# Designing a minibinder for a CBS domain protein

The target was a putative CBS domain containing membrane protein from Microthrixaceae.

Target sequence: MELAGSAVQRTLGGMSDKAAPSISEVMTTEVITADRSQALSEVYDLFESRNIHHLPVMDGQKPVGMVSASDVLRLVYDIEDPTDRMMRSMLDHQFNIDDAMTADLDTLTVDATVRDAADRLSGGDYHSVVVIDAVGHLAGIVTSTDLIRYLRDHV

Starting binder: GEEEEDSDLGQLLRFFRRLARGETGEEARREYEEHIRRLRDRYADNERARALIDEFDRAFFRFFDGDADRDEFLSAVLRFIMALVRVREERRR

All structures and binding effects described here came from computed models of the complex, not from measurements.

## The far end of helix 4

The first candidate combined V85W, R86H and R88V in the binder's helix 4. Val85 had rested on target Thr83 and Asp84, Arg86 had formed salt bridges with target Glu48 and Asp84, and Arg88 had hydrogen-bonded to the backbone of target Pro82. The result was a large predicted loss, with no reliable docking. Added bulk and lost polar bonds were both plausible causes.

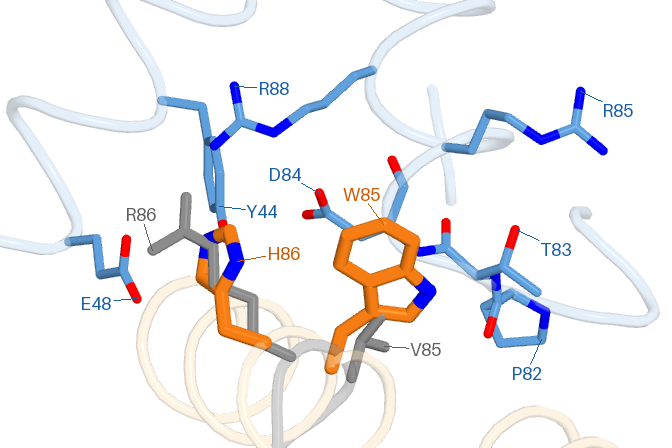
V85W and R86H overlaid on the earlier pose near target Glu48 and Asp84, with old side chains gray, new ones orange and target residues blue. These views use one predicted model apiece and draw its polar contacts as dashes; the text goes by what most predictions agree on, which may be fewer bonds.

Next came L13I, in helix 1, with E89K. Leu13 had touched target Pro82, while Glu89 had lain against the similarly charged target Asp84. By the model, this pair was far less likely to bind. No dependable complex emerged to explain why, although reversing the charge had looked favorable on paper.

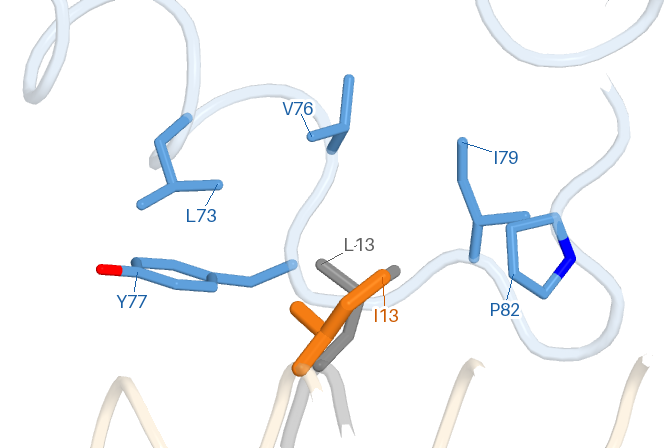
L13I overlaid on the earlier pose, beside target Val76, Tyr77 and Pro82.

M82V shortened a binder methionine that lay against target Tyr44 and Met87. The modelled interaction got weaker. Valine kept target Tyr44 and met Glu48 but lost Met87, suggesting that a short, branched side chain fitted this surface less well.

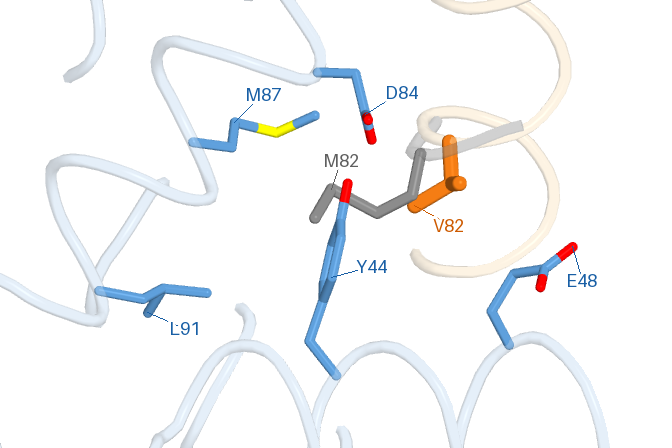
M82V among target Tyr44, Glu48 and Met87.

V85L and R86F replaced the valine on target Thr83 and Asp84 and the arginine bridging target Glu48 and Asp84. Together they were predicted to be very harmful, and the starting sequence remained the working design. The binder could not be placed reliably, perhaps because phenylalanine offered the two acids no compensating charge.

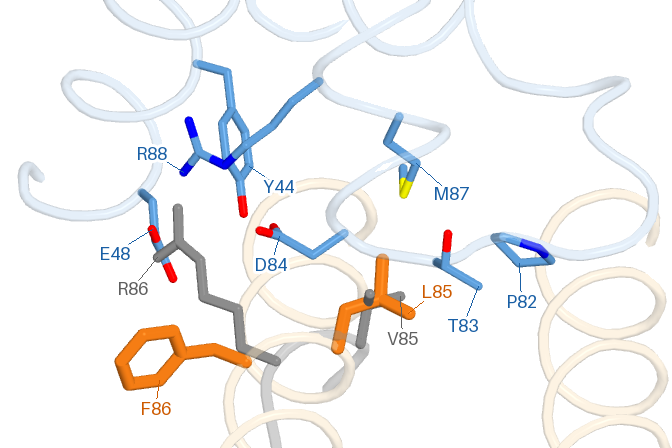
V85L and R86F overlaid on the earlier pose, near target Glu48, Asp84 and Met87.

## Helix 1 and the middle of helix 4

G10T and R79Q changed a glycine that only grazed the target loop around Glu80 and an arginine that leaned on target Glu48. This brought a predicted gain, and the candidate became the working design. Thr10 touched target Glu80 and hydrogen-bonded to the backbone of target Asp81, while Gln79 made little contact. Binder Arg14 also gained a salt bridge to target Glu80, and binder Asp71 a hydrogen bond to target His54. A better hold on the loop may have helped, though neither replacement was tested alone.

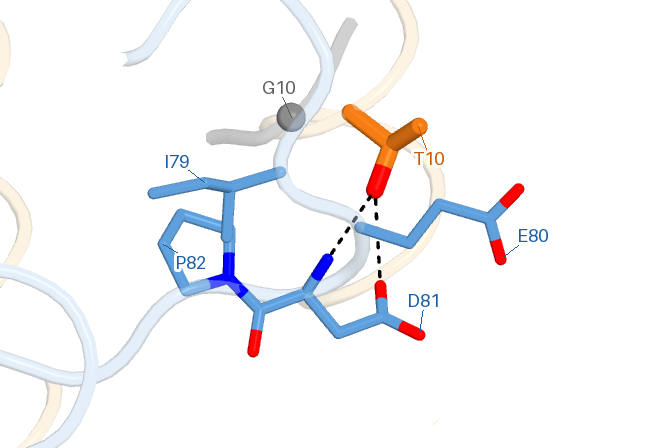
G10T beside target Ile79, Glu80, Asp81 and Pro82.

R17K, M82I and V85L came together. Arg17 had touched target Tyr77 and paired with Asp78, Met82 had met target Tyr44 and Met87, and Val85 had covered target Pro82 through Asp84, plus Met87. The modelled interaction became much weaker. Without a trustworthy arrangement of the chains, no single replacement could be blamed.

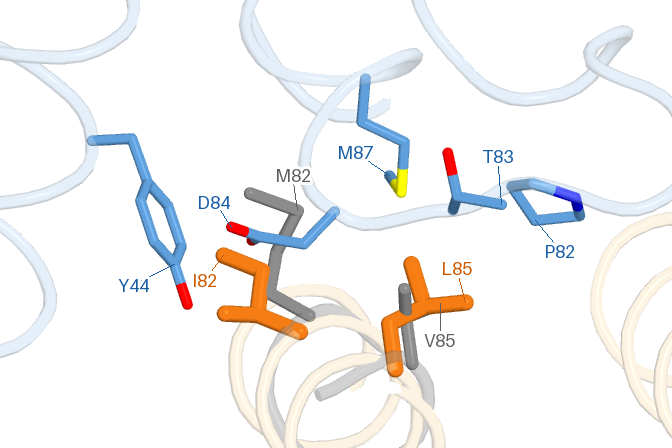
M82I and V85L overlaid on the earlier pose, near target Tyr44, Pro82 and Met87.

## Around target His53 and Asp78

T10N, S75Q and R88S each altered a hydrogen-bonding residue: Thr10 had bonded to the target backbone at Asp81, Ser75 to target His53, and Arg88 to the target backbone at Pro82. A large predicted loss followed. Docking became uncertain, possibly because hydrogen bonds depend on reach and angle as well as polarity.

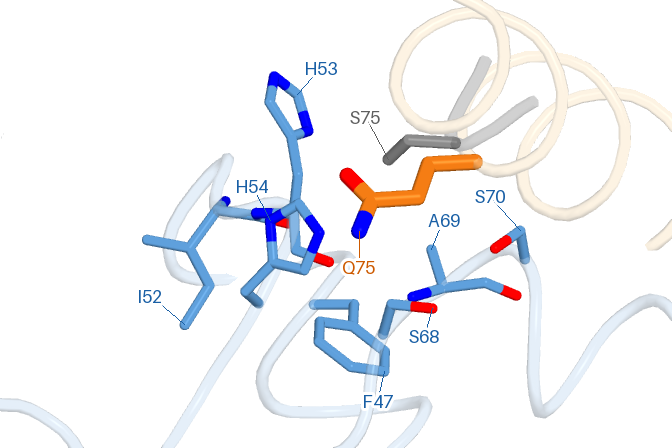
S75Q overlaid on the earlier pose, near target Phe47, His53 and Ala69.

S75T added a methyl group to the serine bonded to target His53. By the model this candidate was more likely to bind, and it was carried forward. Thr75 kept the hydrogen bond and also reached target Ala69, so the methyl probably filled a small gap. Nearby, binder Leu78 gained target Phe47, and binder Met82 traded target Met87 for Glu48.

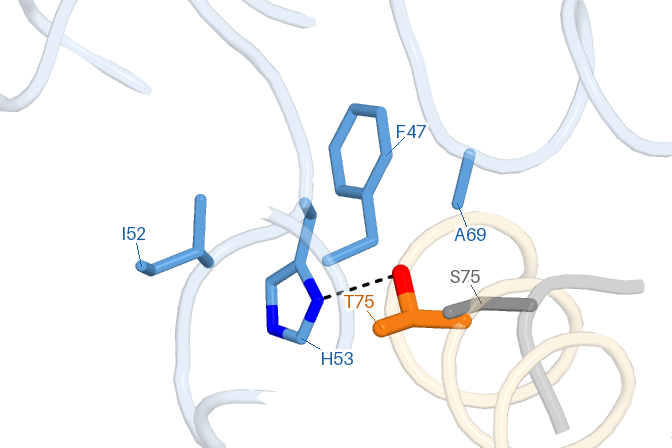
S75T with target Phe47, His53 and Ala69.

R17L and D69E changed the arginine on target Tyr77 and Asp78, along with a loop aspartate that had no consistent partner. The pair was predicted to be very harmful. No convincing complex formed, and the missing salt bridge to target Asp78 seemed the likelier cause, though it was not isolated.

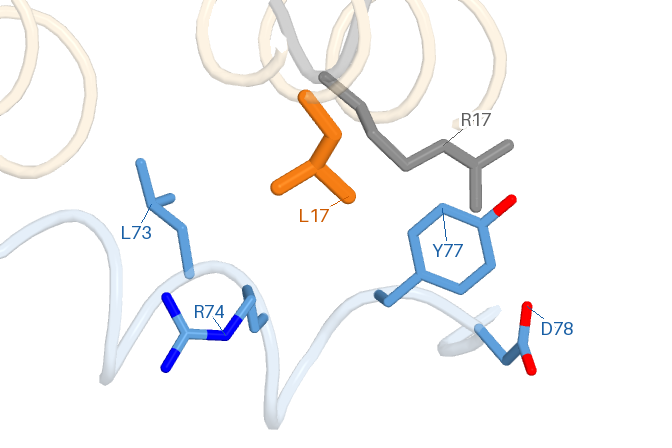
R17L beside target Tyr77 and Asp78.

Another candidate carried E72Q, T75A and R88Y. Glu72 and Thr75 had both contacted target His53, and Arg88 had bonded to the backbone of target Pro82. Binding became far less likely by the model, which found no settled placement. Alanine could not keep threonine's hydrogen bond, one possible reason among several.

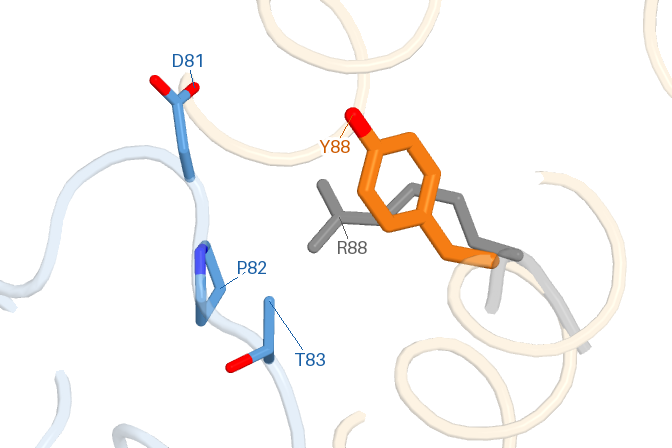
R88Y overlaid on the earlier pose, near target Asp81, Pro82 and Thr83.

## The packing face of helix 4

M82I, now alone, replaced the methionine lying on target Tyr44 and Glu48. The predicted loss was large. Isoleucine kept both partners, but binder Leu78 lost target Tyr44. Branching near the backbone may have disturbed neighboring packing, although the contacts hardly explained so large an effect.

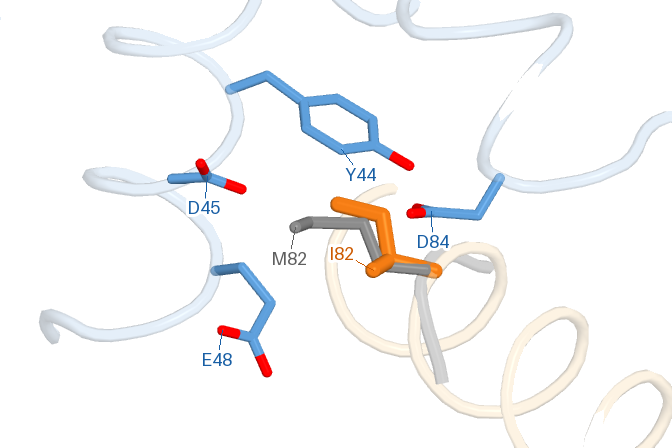
M82I next to target Tyr44 and Glu48.

T75V swapped a hydroxyl for a methyl on the residue touching target His53 and Ala69. The modelled interaction got much weaker, and the binder had no reliable position. Because valine is nearly the same shape as threonine, this pointed to the importance of the hydrogen bond to target His53.

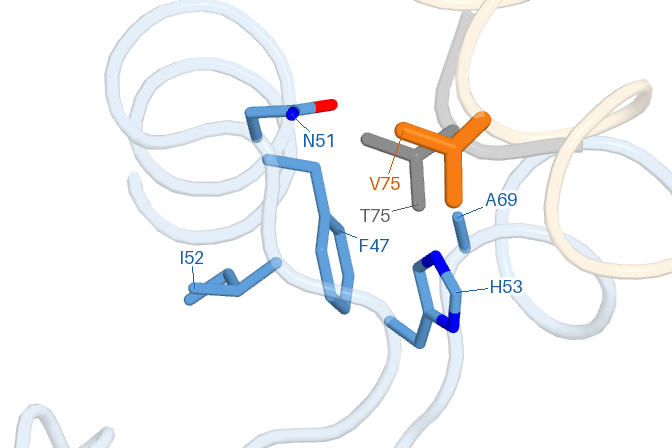
T75V among target Phe47, His53 and Ala69.

## Along target Tyr77 and its loop

R17Y put an aromatic ring where arginine had engaged target Tyr77 and Asp78. It was predicted to be harmful. Tyr17 lay against target Arg74 and Tyr77, but the salt bridge was gone, and binder Thr10 lost its loop contacts. The ring's packing apparently could not make up for the charge.

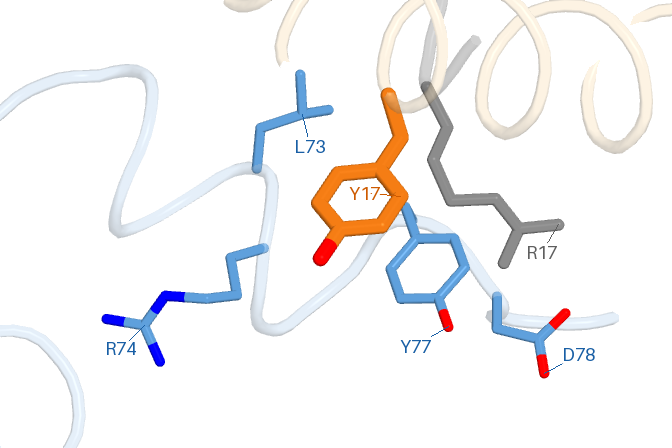
R17Y with target Arg74, Tyr77 and Asp78.

L9Y, L13M and V85L changed three residues around target Pro82. Leu13 had also touched target Tyr77, and Val85 target Thr83, Asp84 and Met87. The modelled interaction got stronger, making this the working design. Tyr9 covered target Asp81 and Pro82, Met13 reached target Val76 and Tyr77, and Leu85 sat on target Pro82, Asp84 and Met87. Binder Glu89 gained a salt bridge to target Arg85, while binder Arg86 and Arg88 lost their bonds to target Asp84 and Pro82, respectively. Fuller packing may have outweighed those losses. V85L had appeared in two predicted losses, a reminder that a combination says little about any one member.

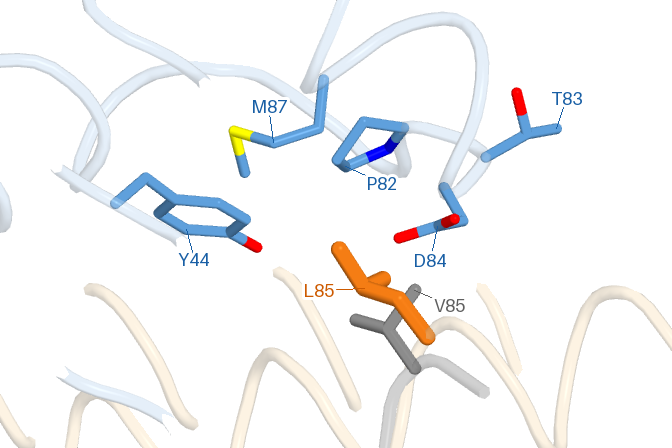
V85L against target Pro82, Asp84 and Met87.

## Facing target Tyr44 and Phe47

M82L put leucine in place of the methionine on target Tyr44 and Glu48. This candidate was much less likely to bind, by the model. Leu82 touched target Tyr44 and Met87, and although salt bridges appeared elsewhere, binder Thr10 and Asp71 lost hydrogen bonds. As with valine and isoleucine, a branched chain seemed a poor stand-in for flexible methionine.

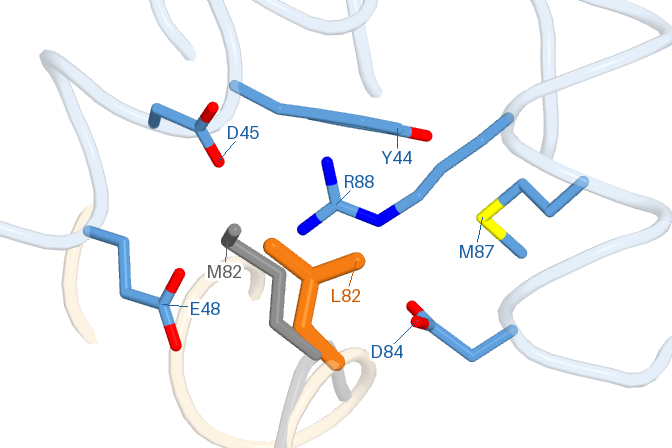
M82L among target Tyr44, Glu48 and Met87.

Q79H replaced a glutamine that by then hydrogen-bonded to the backbone of target Phe47. The outcome was a predicted loss. His79 rested on target Glu48 instead, and binder Leu78 lost target Phe47. The ring probably could not reproduce glutamine's bonding geometry.

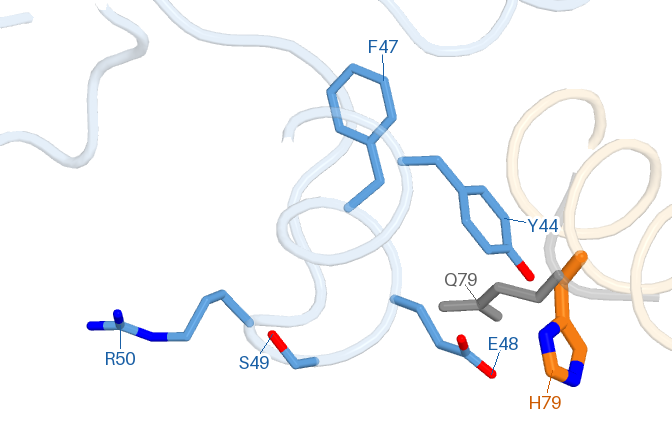
Q79H near target Phe47 and Glu48.

## The whole interface

The best design carried L9Y, G10T, L13M, S75T, R79Q and V85L. Its complex was confidently modelled and represented a large predicted gain over the start.

Final binder: GEEEEDSDYTQLMRFFRRLARGETGEEARREYEEHIRRLRDRYADNERARALIDEFDRAFFRFFDGDADRDEFLTAVLQFIMALLRVREERRR

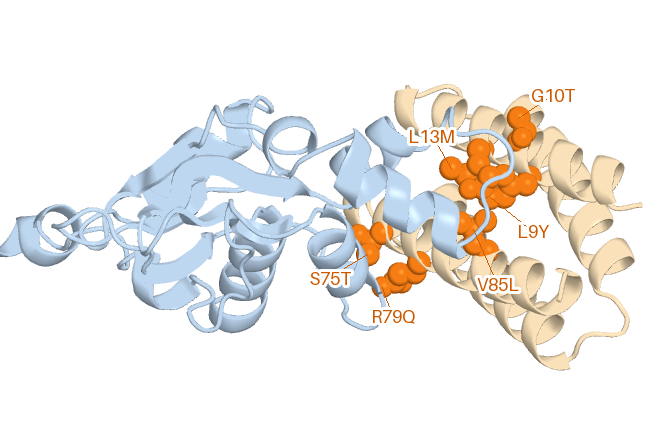
The final complex, with the target pale blue, the binder pale orange and side chains that differ from the start as orange spheres.

The predictions favored a nonpolar stripe on binder helix 4. Leu74, Val77 and Leu78, never varied, gathered around target Leu73, while unbranched Met82 lay on target Tyr44 and Leu85 on target Pro82 and Met87. Beside the stripe, they favored a small hydroxyl-bearing residue at binder position 75, best as threonine, for target His53, and glutamine over histidine at 79. Binder Arg86 and Glu89 supplied opposite charges to target Glu48 and Arg85.

On helix 1, the favored set was Tyr9 and Met13 for packing, Thr10 for hydrogen bonding, and Arg14 and Arg17 for target Glu80 and Asp78. The predictions argued against branched side chains at binder position 82, removing the hydroxyl at 75 and giving up arginine at 17. Replacing binder Arg86 or Arg88 also looked risky, though that evidence came only from combinations.